The starting design was a 76-residue helical minibinder that sat against the archaeal large ribosomal subunit protein uL18, using mainly its first, third and fourth helices. All structures and changes in binding described here were computed, and none was measured at the bench.

Target sequence: MRTQKRRRRECKTDYKLRLGLLKSPKQRIVIRRTNKYLIVQAVESVEAQDTVVKGVSSKDLIAQGWDEKFVGSLKSIPAAYLTGKLLAKELKTKEGIVDIGMAKSISGNRIFAVVKGLVDGGLKINADPEAFPSEDRINGKHMSEDIQKIITKINAKIK

Starting binder sequence: GDDDEKEYYERGKRKFEKMLKEAREKGLYNARDIVRFLIEENKFLMVFYYLQRKLSKEEFEEVYRIYLEVVEELQQ

In silico complex, binder last:
């Protein structure tokens, strides 16, 4: 038969489990835009300063096969999707909170393209699938056939 | 285009209004409690998209500062 102290230890065990869950870190996935590129970074805050744990830029898609003659499209919806997917595959932590920063500088379509890329790359992010751009827009159907083939090839390569 | 962005805005607005009603029913009235409720309910991204465009620059900077403080608390 259990004593009063064993019941208290079991309650203490429940408290420690909840306390452990509260201590779990949550990385922020910060989406930024420059004049030429998209930047997606996993960030942890330490003493009110952000430390980049891992980051990618849509410029990194060039190394993945994005032809340099199409650098003018490195802020496009397909580029946003692929950049998010690329970051997700590089991350060890598979959870995150998406952060759009303080300044309004990036369209909703590009934000949710990045989010879809993060999800497809294996991150657990609570996002409404109906907010994602259509598959046609993700695949670049509105763009030339040359870049559509590049998008498809890079997407297949990021697995 | 502009139609897609208007839709994101309207969806964020509706989510924010629904969230405020839910928060008030739970006795949450100040900005910090509301932001925490937003984060814990995983509704913040579309709502922040809306607030970023609805509020003045100074008003959203305050909301964003509160957001950062709450996120840091949740990580501890």
């Amino acid at each position: 038969m259990r004593t009063q102290k064993r019941r208290r230890r079991e309650c203490k065990t429940d408290y420690k489990l909840r306390l452990g869950l509260l201590k779990s870190p949550k990385q922020r996935i910060v989406i930024r835009r420059t004049n030429k590129y998209l930047i997606v970074q996993a960030v942890e805050s330490v003493e009110a300063q952000d430390t980049v744990v891992k980051g990618v830029s849509s410029k990194d898609l060039i190394a993945q096969g994005w032809d340099e003659k199409f650098v003018g499209s490195l802020k496009s919806i397909p580029a946003a999707y692929l950049t998010g997917k690329l970051l997700a595959k590089e991350l060890k932590t598979k959870e995150g909170i998406v952060d759009i920063g303080m300044a309004k500088s990036i369209s909703g379509n590009r934000i949710f393209a990045v989010v879809k890329g993060l999800v497809d790359g294996g991150l657990k992010i609570n996002a409404d699938p109906e907010a994602f751009p259509s598959e046609d827009r993700i695949n670049g159907k509105h763009m030339s056939e040359d870049i559509q083939k590049i998008i498809t090839k890079i997407n297949a390569k990021i697995k | 285009g502009d139609d897609d962005e208007k839709e994101y805005y309207e969806r964020g607005k509706r989510k924010f209004e629904k969230m405020l009603k839910e928060a008030r029913e739970k006795g949450l009235y100040n900005a910090r409690d509301i932001v925490r409720f937003l984060i814990e309910e995983n509704k913040f991204l579309m709502v922040f998209y809306y607030l970023q465009r609805k509020l003045s620059k100074e008003e959203f900077e305050e909301v964003y500062r509160i957001y950062l403080e709450v996120v840091e608390e949740l990580q501890q």

On helix 1, D4, E5 and Y8 gathered around target G108 and N109, while R11 formed a salt bridge with target D128. Helix 3 laid L45, M46 and Y49 over a nonpolar patch that included target V98, I111 and F112, and its Q52 and R53 hydrogen bonded to the backbone of the target loop running from G101 to I106. On helix 4, F60 rested against target M102, Y64 and Y67 hydrogen bonded to target D99, and V71 and Q75 reached target R28 and K26, respectively.

Each variant carried three replacements in the binder and was compared with the parent sequence, meaning the best design up to that point.

The first variant, F60→Y, V71→A and E72→R, was predicted to be severely damaging. The binder shifted, position 60 lost its packing against target M102, and A71 met target I97 where valine had met R28. R72 also brought a positive charge close to target R28. Repulsion there was a plausible cause, though simultaneous replacements cannot be judged separately.

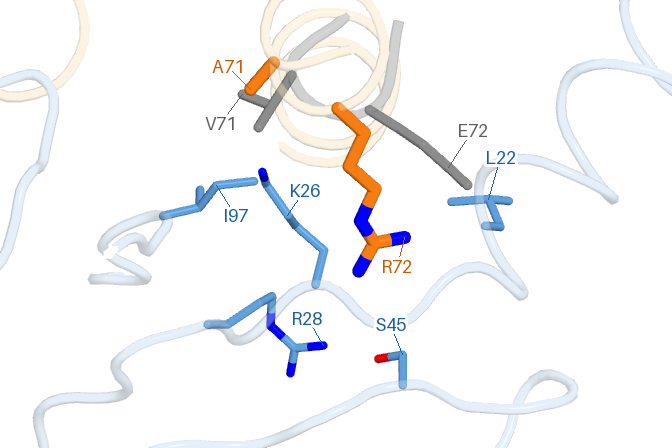
E72→R and V71→A near target R28 and I97, with old side chains in gray (laid onto the new pose), new ones in orange and target residues in blue. Here and below, any dashes link polar atoms that lie close in one sampled model; the text follows the consensus of the predictions, so the two can differ.

With D4→L, F60→H and Y67→F, predicted binding was essentially unchanged, and the parent sequence was retained. L4 gave up the hydrogen bond to target N109 and the salt bridge to target R137, and H60 only grazed the target. F67, lacking a hydroxyl, could not hydrogen bond to target D99 but lay against it and I97. New packing of L45 and F48 on target I100 may have offset the losses.

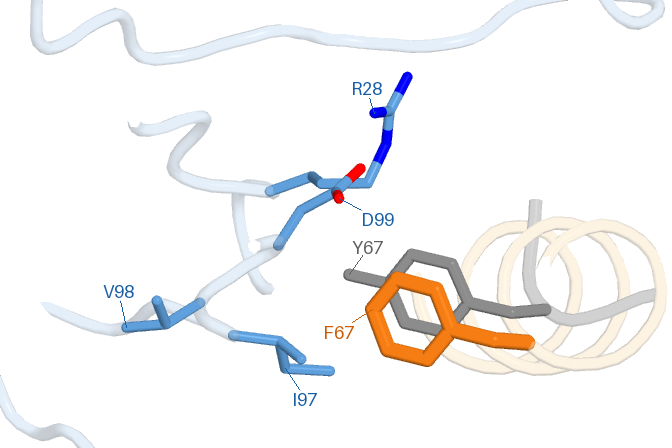
Y67→F beside target R28, I97, V98 and D99.

Combining Y49→Q, Y64→H and Y67→N made predicted binding far weaker, and the binder could not be placed reliably. In the parent sequence, Y49 had covered target G108 and I111, while Y64 and Y67 had both packed against and hydrogen bonded to target D99. The smaller polar side chains probably could not supply the same broad surfaces.

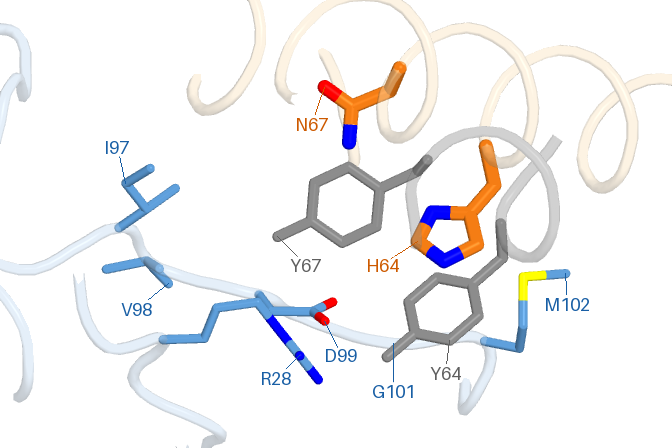
Y64→H and Y67→N around target D99, with I97 and M102 nearby.

The set E41→A, Q52→G and F60→H was predicted to do heavy damage. Glutamine had hydrogen bonded to the backbone of target G101, M102 and A103, and glycine had no side chain to do so. The binder moved, and D4 lost hold of target N109. Since E41 had scarcely touched the target and H60 had been tolerated earlier, Q52→G was the likeliest cause.

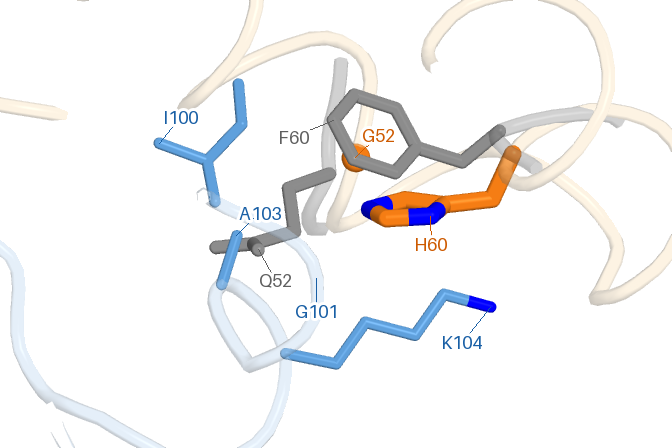
Q52→G and F60→H by target G101, A103 and K104, with the old binder laid onto the new pose.

For E5→K, E41→N and F48→R, predicted binding was much weaker. R48 gained a hydrogen bond to the backbone of target G101 in a shifted pose, but K5 lost the glutamate's bonds to target G108 and N109. Those residues begin a helix, where exposed backbone NH groups generally favor a negative side chain, so lysine was probably a poor match.

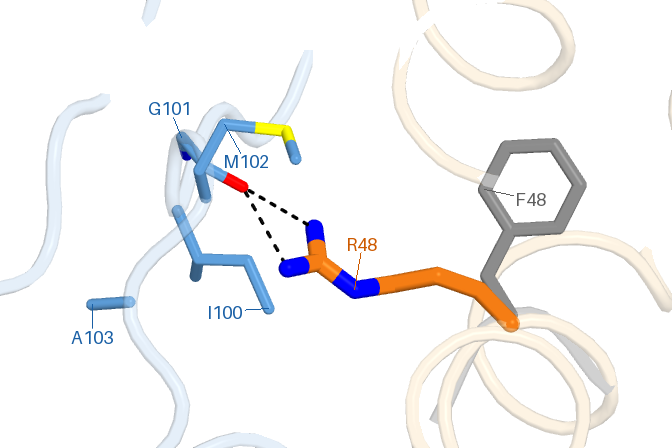
F48→R near target I100 and G101, with the old binder laid onto the new pose.

A variant bearing L45→Y, Y67→A and Q76→L was predicted to be highly damaging and had no dependable pose. L45 had nestled among target V98, I111 and F112, where a larger ring with a polar tip may not have fitted. Alanine at 67 also removed the ring that had lain on target D99.

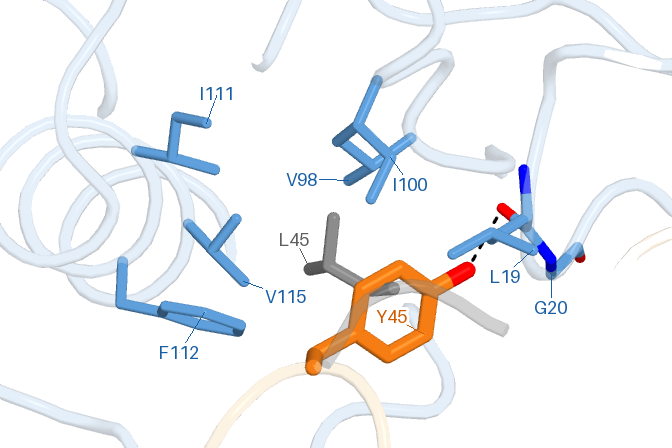
L45→Y among target V98, I100, I111 and F112.

After F48→N, Y49→S and F60→L, predicted binding fell steeply, leaving the binder's position uncertain. Every replacement removed an aromatic ring. Y49 had covered target G108 and I111, F60 had met target M102, and F48 had brushed target I100, so a loss of nonpolar surface was a reasonable explanation.

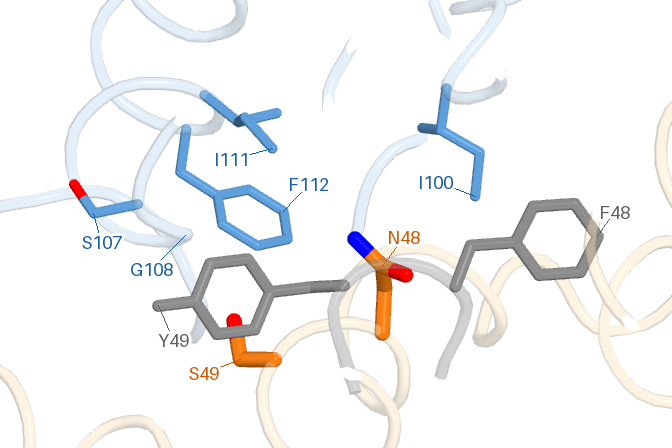
Y49→S and F48→N facing target I100, G108 and I111.

Y8→E, E41→D and Q52→K together were predicted to be very damaging. No trustworthy complex emerged, so only the old contacts offered clues. Y8 had spanned target G108, N109, F112 and A131, a surface that glutamate would cover poorly. K52 exchanged the loop-binding amide for a positive charge, which may have been unwelcome beside target K104.

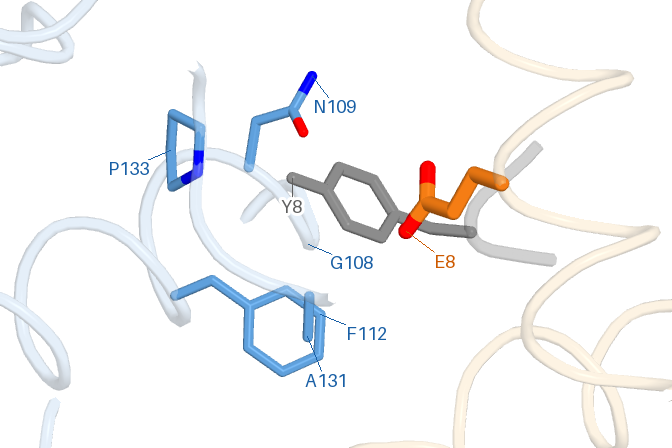
Y8→E beside target G108, N109, F112 and A131.

The variant with D4→E, Y49→W and R53→E had far weaker predicted binding. The contacts did not readily explain so large a drop. E4 and W49 kept their predecessors' partners, and E53 traded a hydrogen bond to the backbone of target I106 for a salt bridge with target K104. Elsewhere, Y8 lost its hydrogen bond to target N109 and R11 its salt bridge to target D128.

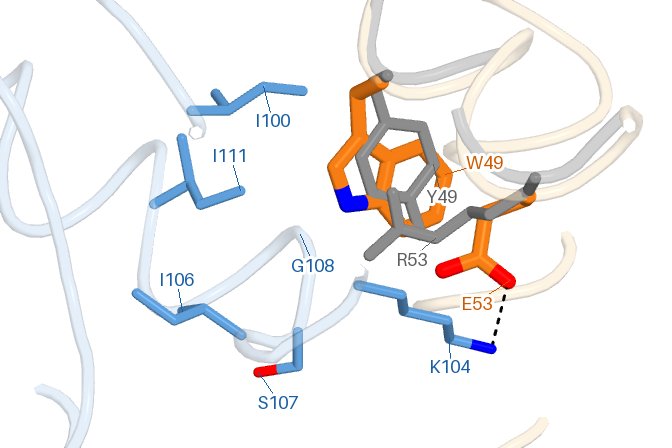
Y49→W and R53→E near target K104, I106, G108 and I111.

With E5→N, R11→S and Q76→N, predicted binding was weaker. N5 still touched target S107 and bonded to the backbone of target G108, but it lacked the charge and the bond to target N109. Serine no longer reached target D128 or E130 as arginine had. Helix 1 may therefore have been held more loosely.

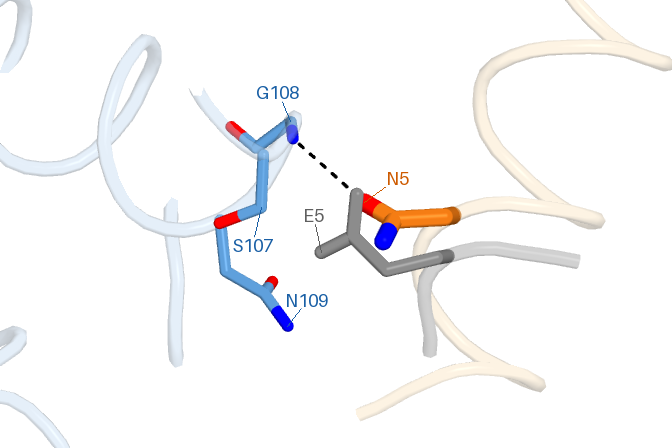
E5→N next to target S107, G108 and N109.

Introducing Q52→M, R53→A and Y67→D was predicted to be severely damaging, and the binder found no convincing placement. Neither methionine nor alanine could reproduce the side-chain hydrogen bonds that Q52 and R53 had made to the target loop. Aspartate at 67 would also have faced target D99, probably setting like charges against each other.

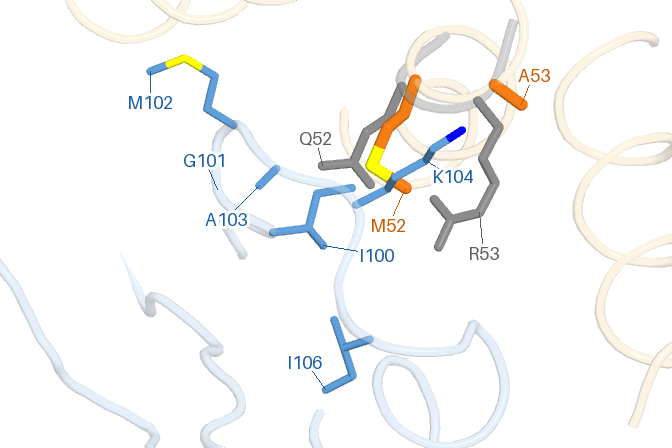
Q52→M and R53→A along the target loop from I100 to I106, with the variant laid onto the earlier pose.

Q52→E, L68→F and Q75→N left predicted binding much weaker and the pose unresolved. Glutamate has nearly the shape of glutamine but cannot ordinarily donate a hydrogen bond, which would matter opposite backbone carbonyls. That reading remained tentative, because F68 added bulk near target R28 and D99, and N75 shortened the side chain that had reached target K26.

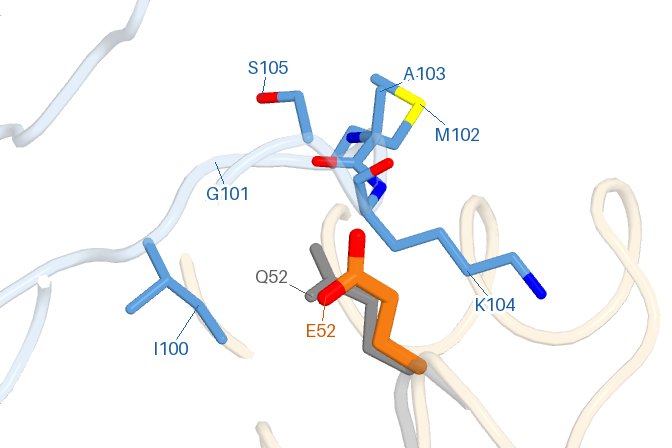
Q52→E by target G101, M102, A103 and K104, with the variant laid onto the earlier pose.

The combination of E5→P, R53→K and Q75→D was predicted to be strongly damaging, with no reliable pose to inspect. Proline could not make the glutamate's bonds to target G108 and N109 and may have disturbed helix 1. The other replacements altered side chains that had bonded to the backbone of target I106 and K26.

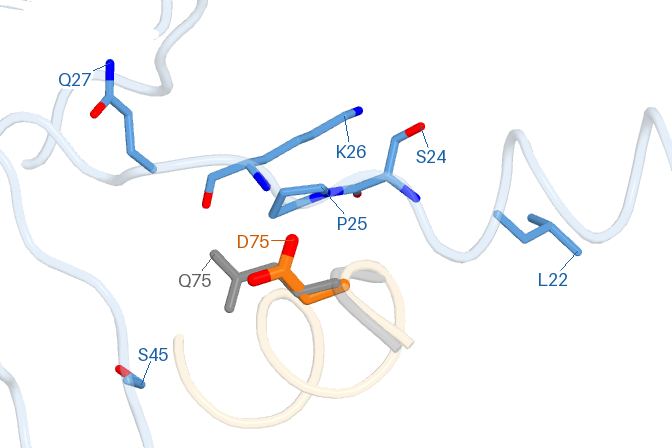
Q75→D near target P25, K26 and S45, with the variant laid onto the earlier pose.

For E5→D, R11→L and F60→Y, the prediction was weaker binding. D5 kept the bond to target G108 but not N109, and L11 made no lasting contact. Y60 stayed on target M102 and bonded to the backbone of target G101, while the pose shifted and Q52 lost its own bond to that residue. The new hydroxyl may have competed with Q52.

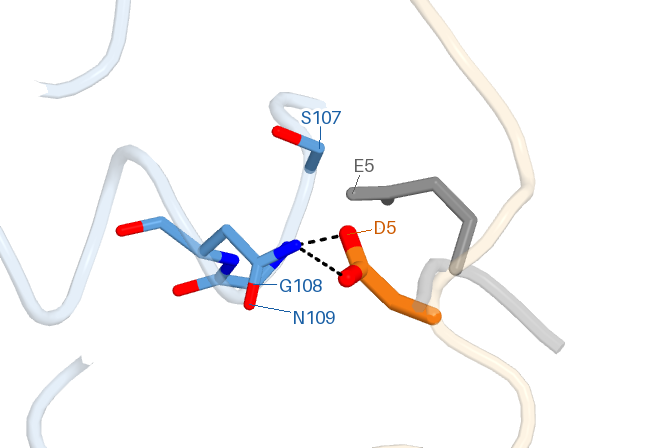
E5→D next to target S107, G108 and N109.

When G1→L, Y49→L and F60→V were made together, predicted binding dropped sharply. L49 touched target F112 instead of G108 and I111, and V60 no longer reached target M102. The binder moved, and E5 lost its bonds to the target backbone. The rings at 49 and 60 may have helped to hold the binder in register.

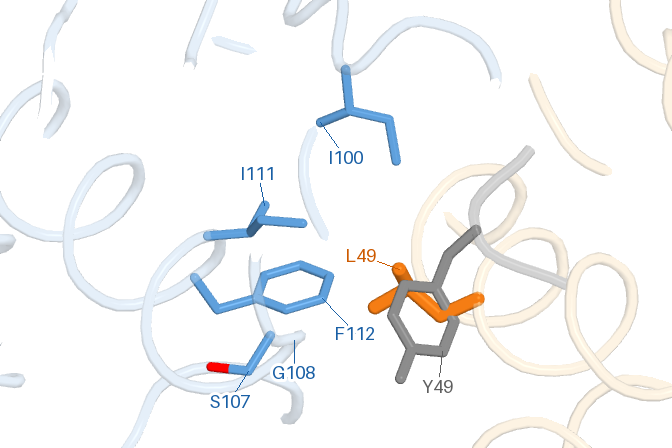
Y49→L facing target G108, I111 and F112.

The replacements G1→R, E5→R and F44→Y were predicted to be damaging. Y44 remained on target I97 and added a hydrogen bond to the backbone of target V98, but neither arginine found a steady partner. As with lysine earlier, a positive residue at position 5 lost the contacts with target S107, G108 and N109, which probably outweighed the gain.

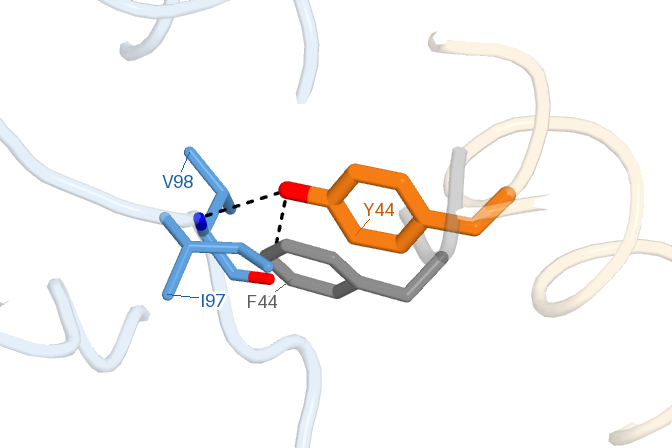
F44→Y beside target I97 and V98.

The replacements E5→D, Y67→F and V71→A were predicted to be advantageous, and this variant became the parent sequence. D5 held on to target S107 and G108. F67 gave up the hydrogen bond to target D99 but packed across target R28, I97 and D99, while A71 only skimmed the surface. I39, F48 and E72 gained packing against target I97, I100 and S45, respectively, although the R11 salt bridge and the Q75 contacts with target K26 disappeared. The smaller residue at 71 may have let the ring settle more fully. Each replacement had already appeared in a variant that brought no gain, so the accompanying changes evidently mattered.

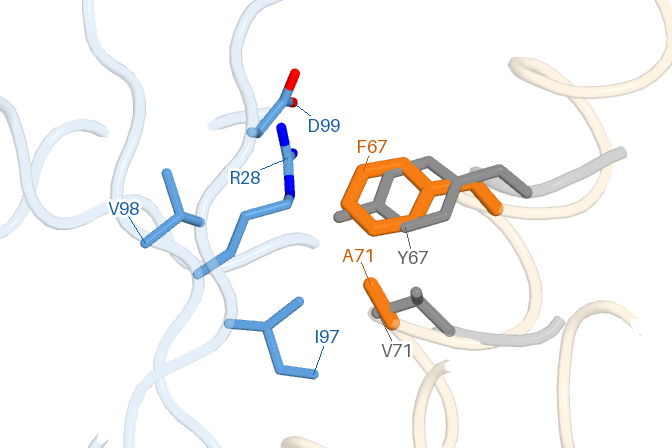
Y67→F and V71→A against target R28, I97 and D99.

On this new parent sequence, E40→T, Y64→T and A71→N made predicted binding far weaker. Y64 had hydrogen bonded to target D99 and lain against target D99, G101 and M102, whereas threonine made no stable contact. The pose changed, and Q52 lost its bond to target A103. With position 40 away from the interface and N71 still meeting target I97, the missing tyrosine was the most plausible cause.

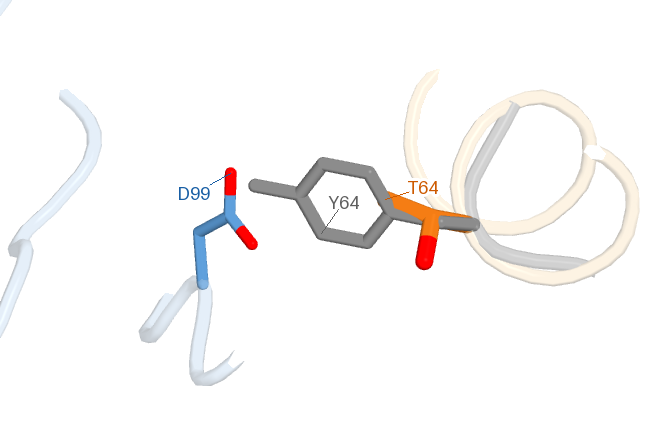
Y64→T opposite target D99, with the old binder laid onto the new pose.

With R11→L, I39→N and N42→G, predicted binding was stronger, and all three were carried forward. L11 exchanged a hydrogen bond to target E130 for packing against target E130 and A131. N39 stayed on target I97 while its backbone bonded to target N126, and G42 formed a backbone-to-backbone hydrogen bond with target D128. K15 gained salt bridges to target D128 and E130, though R53 lost its bond to target I106. Glycine's small size and flexibility may have let the binder's loop approach more closely, but no variant isolated that effect.

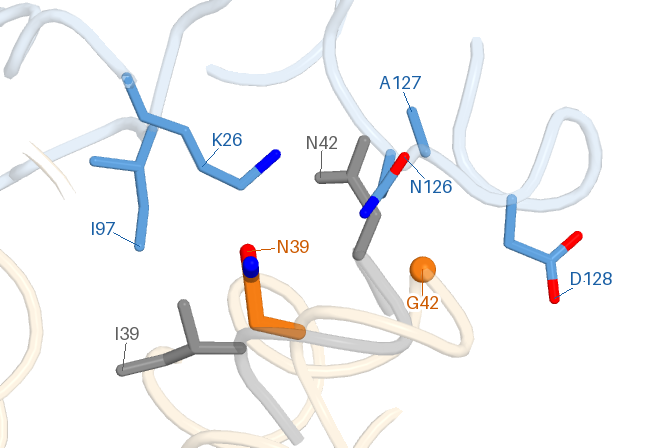
N42→G and I39→N near target I97, N126 and D128, with the old binder laid onto the new pose.

That variant was the best design overall, carrying E5→D, R11→L, I39→N, N42→G, Y67→F and V71→A. Its interface was modelled with confidence, and its predicted binding was much stronger than that of the starting design.

Final binder sequence: GDDDDKEYYELGKRKFEKMLKEAREKGLYNARDIVRFLNEEGKFLMVFYYLQRKLSKEEFEEVYRIFLEVAEELQQ

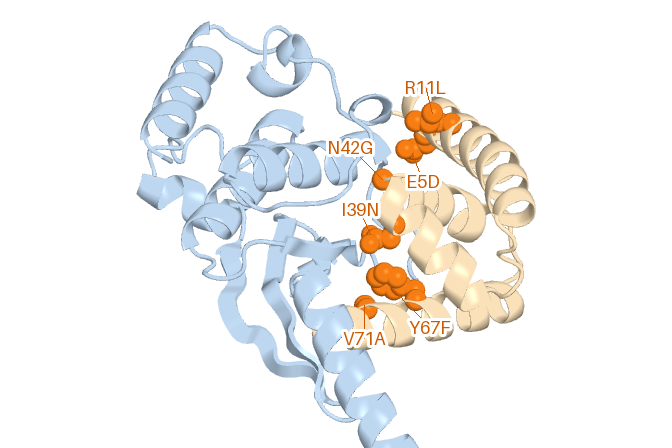
The final complex, with the target in pale blue, the binder in pale orange and side chains that differ from the start as orange spheres.

Against this target, the predictions favored a nonpolar center made of Y8, L45, M46 and Y49 over the patch around target G108, I111 and F112. Beside it, they favored the amide of Q52 against the backbone of target G101 to A103, and the ring and hydroxyl of Y64 on target D99. Every variant that altered binder position 8, 45, 49, 52 or 64 had far weaker predicted binding, although none of these was changed alone. Rings also suited positions 60 and 67, with phenylalanine at both in the best design and the hydroxyl at 67 dispensable.

Around the rim, the predictions favored an acidic residue at binder position 5, facing the start of the target helix at G108. They also favored a close backbone approach from positions 39 and 42 to target N126 and D128, with the binder's positive R14, K15 and K43 near target D128 and E130. The changes to avoid, on the evidence of these grouped replacements, were shrinking the central aromatic residues, enlarging L45 or Y49, giving up the amide at 52, putting a positive charge or proline at 5, and placing like charges beside target R28 or D99.